The target is a DUF465 domain-containing protein from Cohaesibacter.

Target sequence: MYHETHMLREEFPQEVDKLQTLMLDDEEFLKLAAEYTEVNRKILQIEHEERHASDFHLEELKKLRLALKDQVAARLQH

Starting minibinder sequence: MAKRMIKKLQELLANDEALVTYFKPLKENYEYYMEQVEEKGDGSEEEKKDIEELKKVFNQAEAKFNAIMAAAQ

Predicted complex (target, then binder):
Amino acid sequence: MYHETHMLREEFPQEVDKLQTLMLDDEEFLKLAAEYTEVNRKILQIEHEERHASDFHLEELKKLRLALKDQVAARLQH
Amino acid sequence: MAKRMIKKLQELLANDEALVTYFKPLKENYEYYMEQVEEKGDGSEEEKKDIEELKKVFNQAEAKFNAIMAAAQ
């Protein structure tokens, strides 16, 4: 069975408790987490050949995933 | 924590759009939390009752999410 990679808990293993708290208590943070999760899902679909995309589009999605991860990291520090 | 997690899932069960949007980002954290509480195994009777209810509501939310996603295909 194939595991999804780049899950937020895996990307921030030292911040699991804060991830849980913010996802329950902060609507803006939950929206950010949902955006990250959806972008990651699209990347994984392309990488597993379940969705068609150009190399350029895949790279743009990867840049977006990184930008969203950086935004998550900023919220976890505050 | 379990009671807040139950409330959030009940909100998602009441709103299909919210369930579709937010269940997946919440799922891993919920599964991790439930696993950690079971591994620790030292909760009060109230905490154990809350965890059993959380598992029940989580399973309901996951089943509904999967049904909606399957119908969309």
């Amino acid at each position: 069975m194939y595991h999804e990679t780049h899950m937020l808990r895996e990307e921030f293993p030292q911040e699991v408790d804060k991830l849980q708290t913010l996802m329950l208590d902060d609507e803006e943070f939950l929206k950010l987490a949902a955006e990250y999760t959806e972008v990651n899902r699209k990347i994984l679909q392309i990488e597993h050949e379940e969705r068609h995309a150009s190399d350029f589009h895949l790279e743009e999605l990867k840049k977006l995933r990184l930008a969203l991860k950086d935004q998550v990291a900023a919220r976890l520090q505050h | 924590m379990a009671k807040r997690m139950i409330k959030k899932l009940q909100e998602l069960l009441a709103n299909d759009e919210a369930l579709v949007t937010y269940f997946k980002p919440l799922k891993e954290n919920y599964e991790y939390y439930m696993e950690q509480v079971e591994e620790k195994g030292d909760g009060s009777e109230e905490e154990k009752k809350d965890i059993e209810e959380l598992k029940k509501v989580f399973n309901q939310a996951e089943a509904k999410f999967n049904a909606i996603m399957a119908a969309a295909q």

All structures and binding effects described here are computed predictions, and none has been measured.

## Trial 1: positions 8 and 25

The binder takes two substitutions, K to F at position 8 in helix 1 and P to V at position 25 in helix 2, and is predicted to bind more weakly than the starting design. F8 keeps the lysine's contact with target L24 and adds L30. V25 still meets target A33 and A34, but gives up T37 and touches M23 instead. Valine may fit this patch less well than the compact proline ring, although either substitution could be responsible. The starting design remains the current lead.

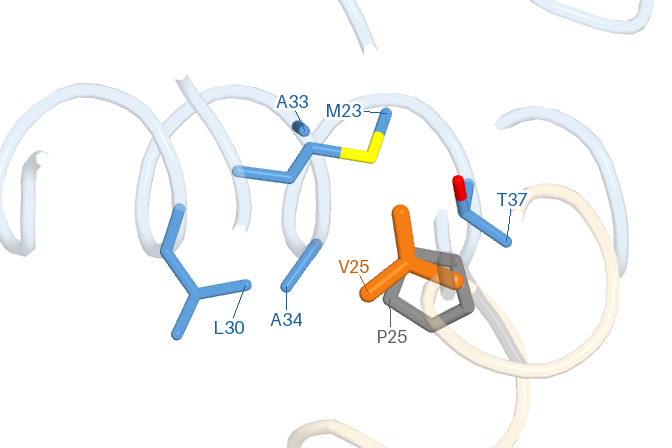
P to V at binder position 25, with the old side chain in gray, the new one in orange, and target M23, L30, A33, A34 and T37 in blue. The close-ups each come from a single predicted structure, whose polar contacts are dashed; only those that persist from model to model count as bonds in the text.

## Trial 2: position 26

With L to I at position 26 in helix 2, predicted affinity is about the same. Leucine lies against target M23 and L30, whereas isoleucine, which branches closer to the backbone, reaches only L30. The contact with M23 seems dispensable, and the current lead keeps its leucine.

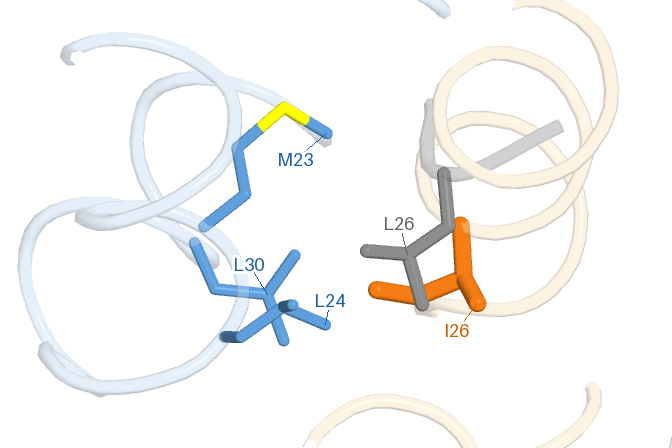
L to I at binder position 26, beside target M23, L24 and L30.

## Trial 3: position 33

Changing Y to F at position 33 in helix 2 has a neutral predicted effect. Both rings only graze target Q20, so the tyrosine hydroxyl probably contributes little to the interface. The substitution is not kept.

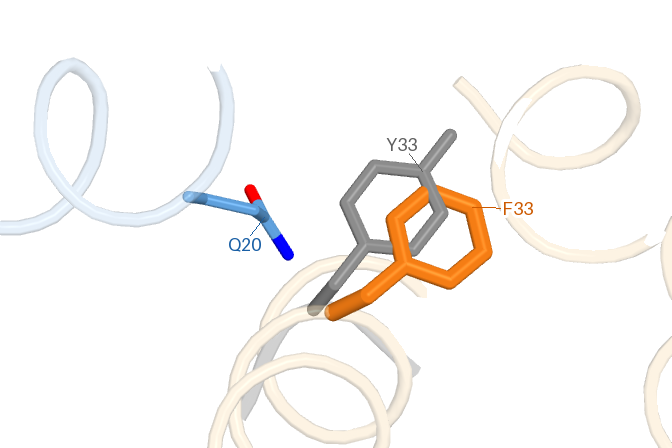
Y to F at binder position 33, with target Q20.

## Trial 4: position 29

N to S at position 29 in helix 2 leaves the design level with the current lead by the score. Serine is shorter and loses the asparagine's packing against target Q20, but the hydrogen bond from the binder backbone to Q20 survives. That bond needs no particular side chain, which may explain the tolerance. N29 stays in the binder.

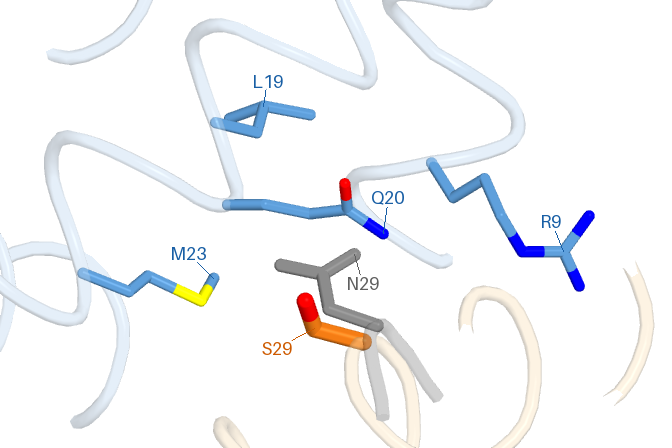
N to S at binder position 29, among target R9, L19, Q20 and M23.

## Trial 5: position 30

After Y to V at position 30 in helix 2, the design is expected to bind about as well as before. The tyrosine rests against target L24, while the much smaller valine has no consistent partner on the target. This suggests that the ring's contact is peripheral. The current lead is unchanged.

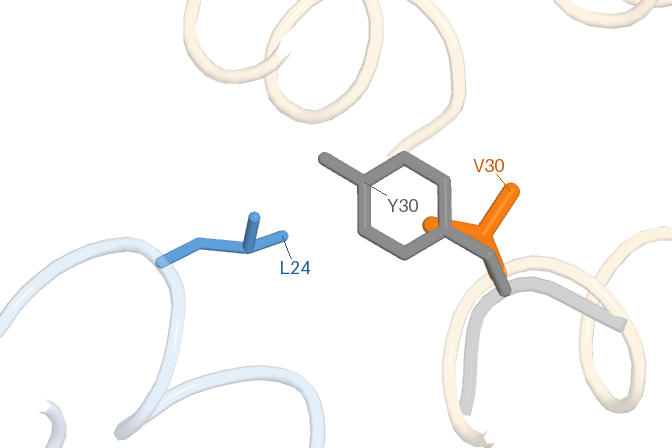
Y to V at binder position 30, with target L24.

## Trial 6: position 5

M to V at position 5 in helix 1 makes no appreciable difference to predicted affinity. Valine preserves the methionine's hydrophobic contact with target L24, so a short nonpolar side chain appears to be enough here. The current lead retains methionine.

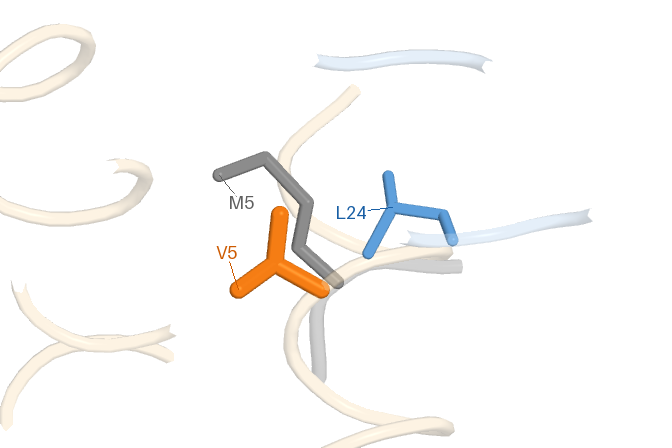
M to V at binder position 5, next to target L24.

## Trial 7: position 33

For Y to Q at position 33, the predicted effect is neutral. The tyrosine's glancing contact with target Q20 disappears, and glutamine finds no lasting replacement. Nearby, binder E35 gains a salt bridge to target R9, without any net benefit. The aromatic ring seems unnecessary, but the current lead stands.

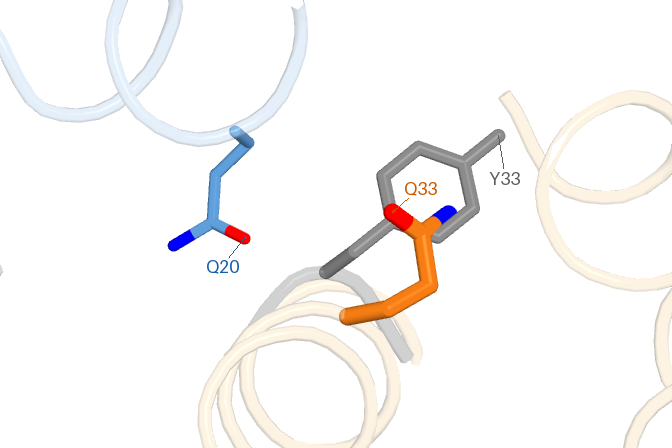
Y to Q at binder position 33, with target Q20.

## Trial 8: positions 28 and 29

E to D at position 28 and N to E at position 29, both in helix 2, together leave predicted affinity about where it was. The shorter D28 still touches target M7, but trades the salt bridge with target R9 for a hydrogen bond from its own backbone, and sits near the like charge of target E4. Meanwhile, binder E29 takes over the salt bridge to R9, keeps the contacts with target Q20 and reaches M23. The losses and gains may simply cancel. Neither substitution is carried forward.

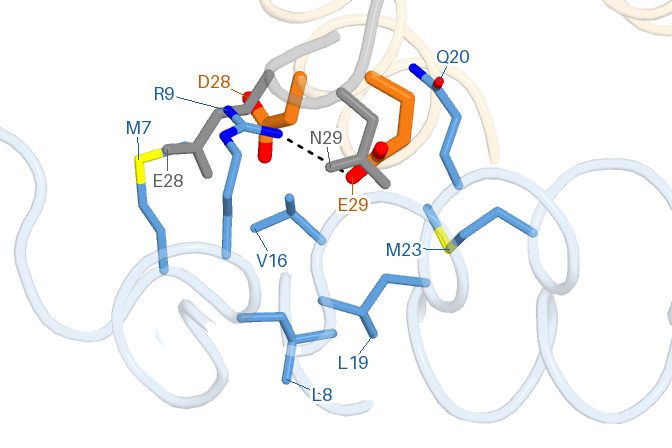
E to D at binder position 28 and N to E at position 29, with target residues including M7, R9, Q20 and M23.

## Trial 9: position 33

The design with Y to M at position 33 is comparable to the current lead by the score, and is set aside. Methionine brushes target Q20 as lightly as tyrosine does. With phenylalanine and glutamine also neutral, this position probably lies too near the rim of the interface for its chemistry to matter much.

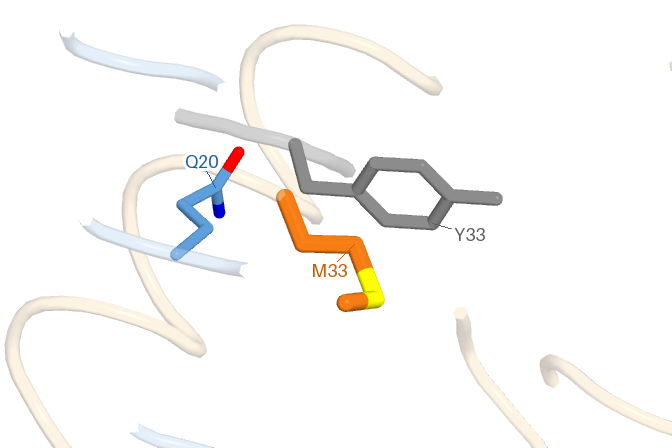
Y to M at binder position 33, with target Q20.

## Trial 10: position 21

T to E at position 21 in helix 2 is predicted to leave binding essentially unchanged. Both side chains make only marginal contact with target A34, whose methyl group offers a carboxylate nothing to pair with. The binder keeps T21.

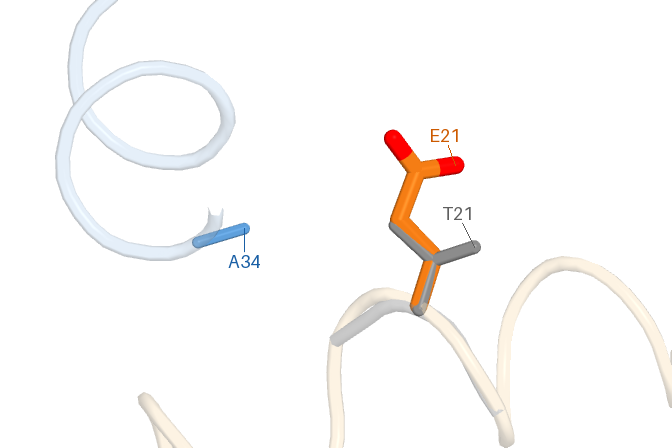
T to E at binder position 21, near target A34.

## Trial 11: position 24

On changing K to E at position 24 in helix 2, predicted affinity holds steady. Lysine forms a salt bridge with target E4 and leans on T37; glutamate drops both and pairs with target R41. The target offers charges of either sign here, so one ion pair plausibly replaces another of similar worth. The substitution is not adopted.

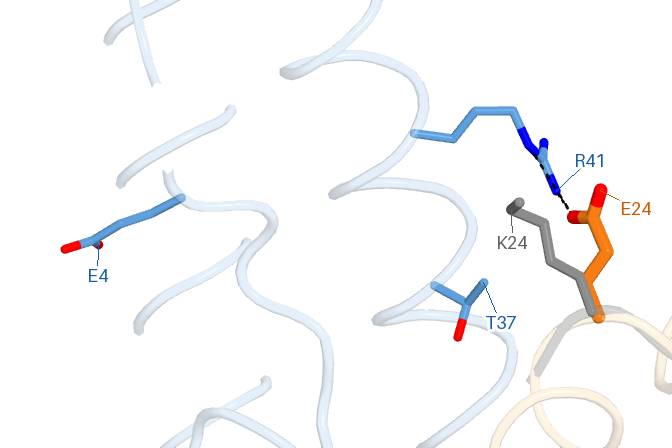
K to E at binder position 24, with target E4, T37 and R41.

## Trial 12: position 24

With K to R at position 24, the design is predicted to bind more tightly. The side chain leaves target E4 and T37, forms a salt bridge with target E38 and lies against target R41. This brings positive charges together, but flat guanidinium groups can stack, particularly with a carboxylate nearby. Such an arrangement could explain why arginine does better than lysine while glutamate does not.

Further along helix 2, binder N29 gains a hydrogen bond to the backbone of target Q20 and a contact with M23, and binder Y32 also reaches Q20. Binder L26 and Y30 lose touch with target M23 and L24, respectively. The design carrying R24 becomes the current lead.

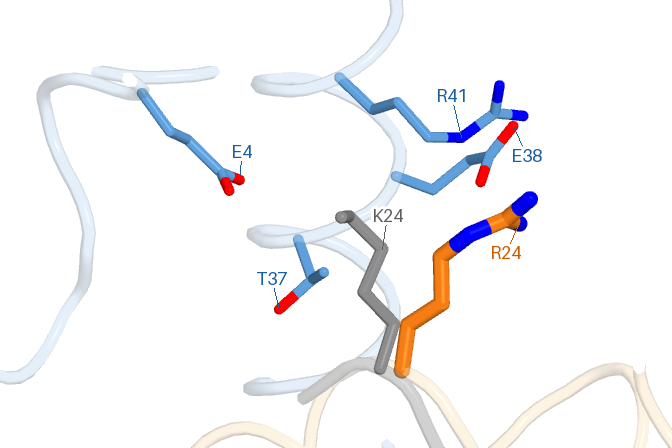
K to R at binder position 24, with target E4, T37, E38 and R41.

## Trial 13: position 25

P to Q at position 25 gives a design that is inferior to the current lead by the score. Proline nestles against target A33, A34 and T37. Glutamine keeps A33, extends to target M23 and L30 and hydrogen bonds to T37, but loses A34. Binder N29 also loses its hydrogen bond to the backbone of target Q20. A surface of small side chains probably suits a rigid, nonpolar ring better than a flexible amide, which would also fit the result for the pair containing valine. Proline stays.

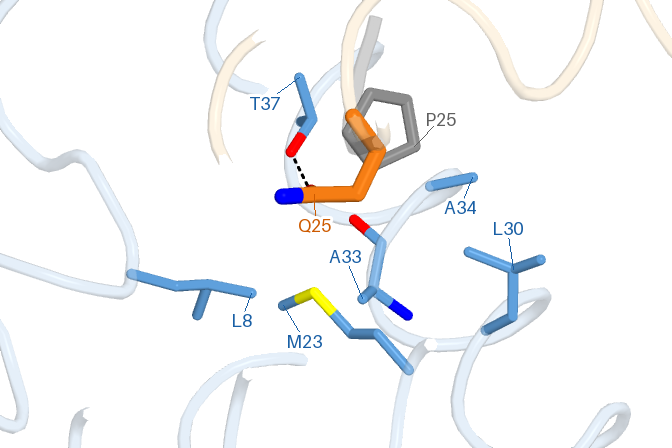
P to Q at binder position 25, with target residues including M23, L30, A33, A34 and T37.

## Trial 14: position 32

When the substitution is Y to M at position 32 in helix 2, predicted affinity rises. Methionine keeps the tyrosine's contacts with target R9, V16 and Q20 and also reaches L19. Its slender, flexible chain may settle among these residues more easily than a broad ring. One turn away, binder E28 now touches target L8, hydrogen bonds to the backbone of L8 and R9, and is no longer close to the negative charge of target E4, so part of the benefit may be indirect. M32 joins R24 in the current lead.

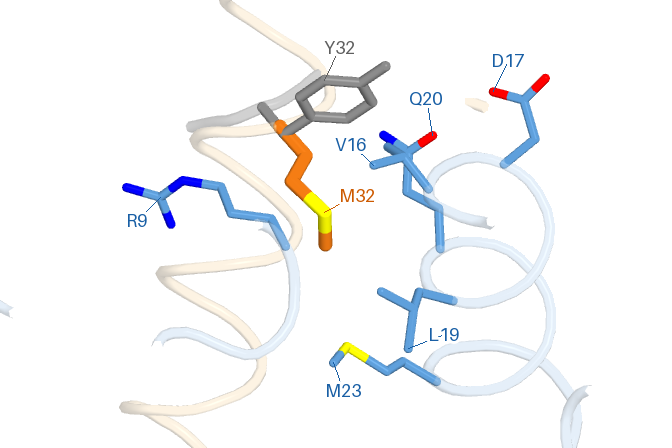
Y to M at binder position 32, with target residues including R9, V16, L19 and Q20.

## Trial 15: positions 27 and 69

K to R at position 27 in helix 2 comes with M to E at position 69 in helix 3, and the predicted effect is positive. Neither position engages the target consistently, before or after. Elsewhere, binder N29 gains a hydrogen bond to target Q20. Against that, binder K8 loses contact with target L24, binder E28 loses its salt bridge to target R9, and binder Q36 loses a hydrogen bond to target D17. These shifts do not clearly explain the gain, and it cannot be assigned to either substitution alone. Both pass into the current lead.

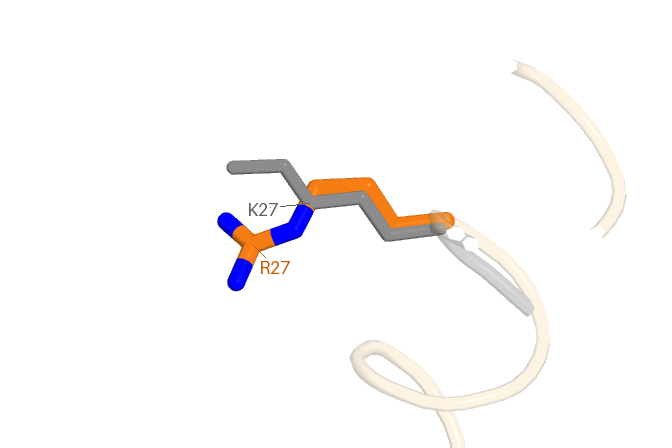
K to R at binder position 27, with no target residue near enough to be drawn.

## Trial 16: position 1

The variant with M to L at position 1, in the loop at the N terminus, is expected to be a weaker binder. Both side chains lie against target Q20 and L24, so the contacts do not account for the difference. The current lead keeps M1.

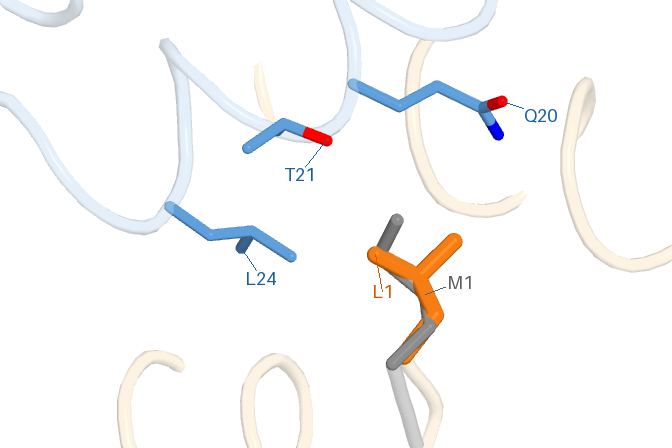
M to L at binder position 1, beside target Q20, T21 and L24.

## Trial 17: position 4

R to G at position 4 in helix 1 leaves predicted affinity much the same. Arginine rests against target D25 and forms a salt bridge with it, while glycine merely skims target L24. Ion pairs at a protein surface often gain little over contact with water, which may be why this one is expendable. The current lead retains R4.

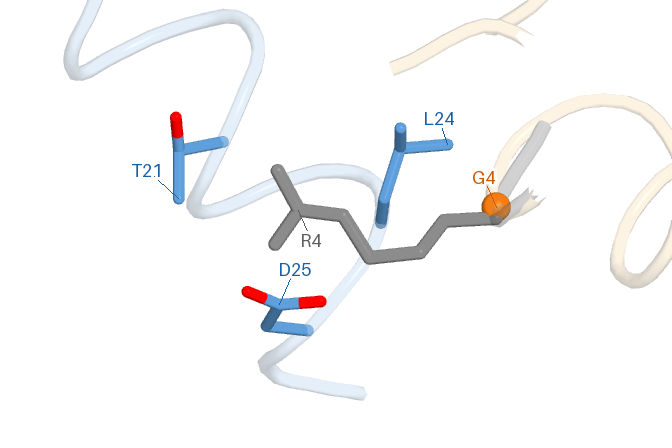
R to G at binder position 4, with target T21, L24 and D25.

## Trial 18: position 24

With R to K at position 24, the design is predicted to bind far more weakly. In the current lead, R24 no longer has its salt bridge to target E38, but still lies against target R41. Lysine stays near that positive charge without the packing, and binder E28 also loses its packing against target L8. The likely reading is that lysine suffers the repulsion without the compensating contact of a guanidinium group. This agrees with the earlier gain from the opposite substitution, and R24 is retained.

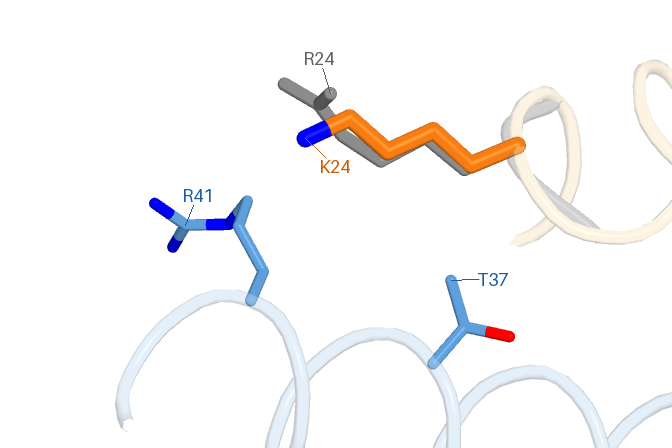
R to K at binder position 24, with target T37 and R41.

## The final design

The best design overall is the one from trial 15, which is far superior to the starting design by the score and has a confidently predicted interface. It carries K to R at position 24, K to R at position 27, Y to M at position 32 and M to E at position 69.

Final sequence: MAKRMIKKLQELLANDEALVTYFRPLRENYEMYMEQVEEKGDGSEEEKKDIEELKKVFNQAEAKFNAIEAAAQ

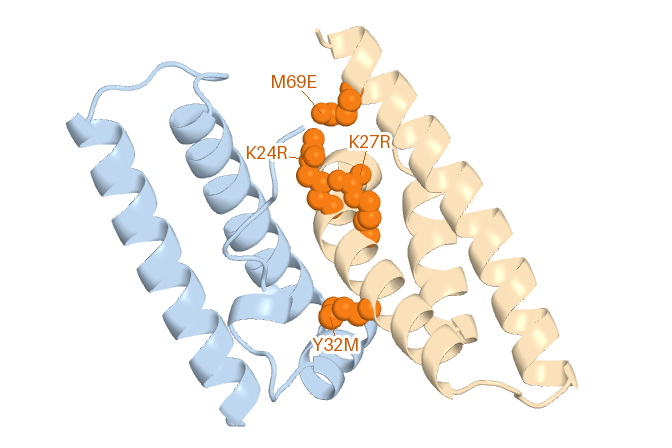
The whole final complex, with the target in pale blue, the binder in pale orange and the side chains that differ from the start as orange spheres.

## What this target wants

The predictions favor an interface carried mainly by binder helix 2. At position 24 they favor arginine lying against target R41, apparently for its shape, since lysine carries the same charge and does worse. At position 25 they favor proline against target A33, A34 and T37, and at position 32 a flexible, nonpolar methionine against target R9, V16 and Q20. R27 and E69 are supported only as a pair, with no evident direct role at the interface.

In the final model, the polar binder residues E28 and N29 hydrogen bond to the target backbone, the former at L8 and R9 and the latter at Q20, although other polar side chains are tolerated in the starting design. Binder Y22 and L26 supply hydrophobic cover for target L30, as binder M1 and M5 do for target L24. The substitutions tried at binder positions 4, 5, 21, 26, 30 and 33 change little.

The predictions argue against lysine at binder position 24, glutamine at 25, leucine at 1, and the combination of phenylalanine at 8 with valine at 25. They give little reward for merely adding or moving salt bridges, and seem to favor side chains whose shape fits the target along helix 2.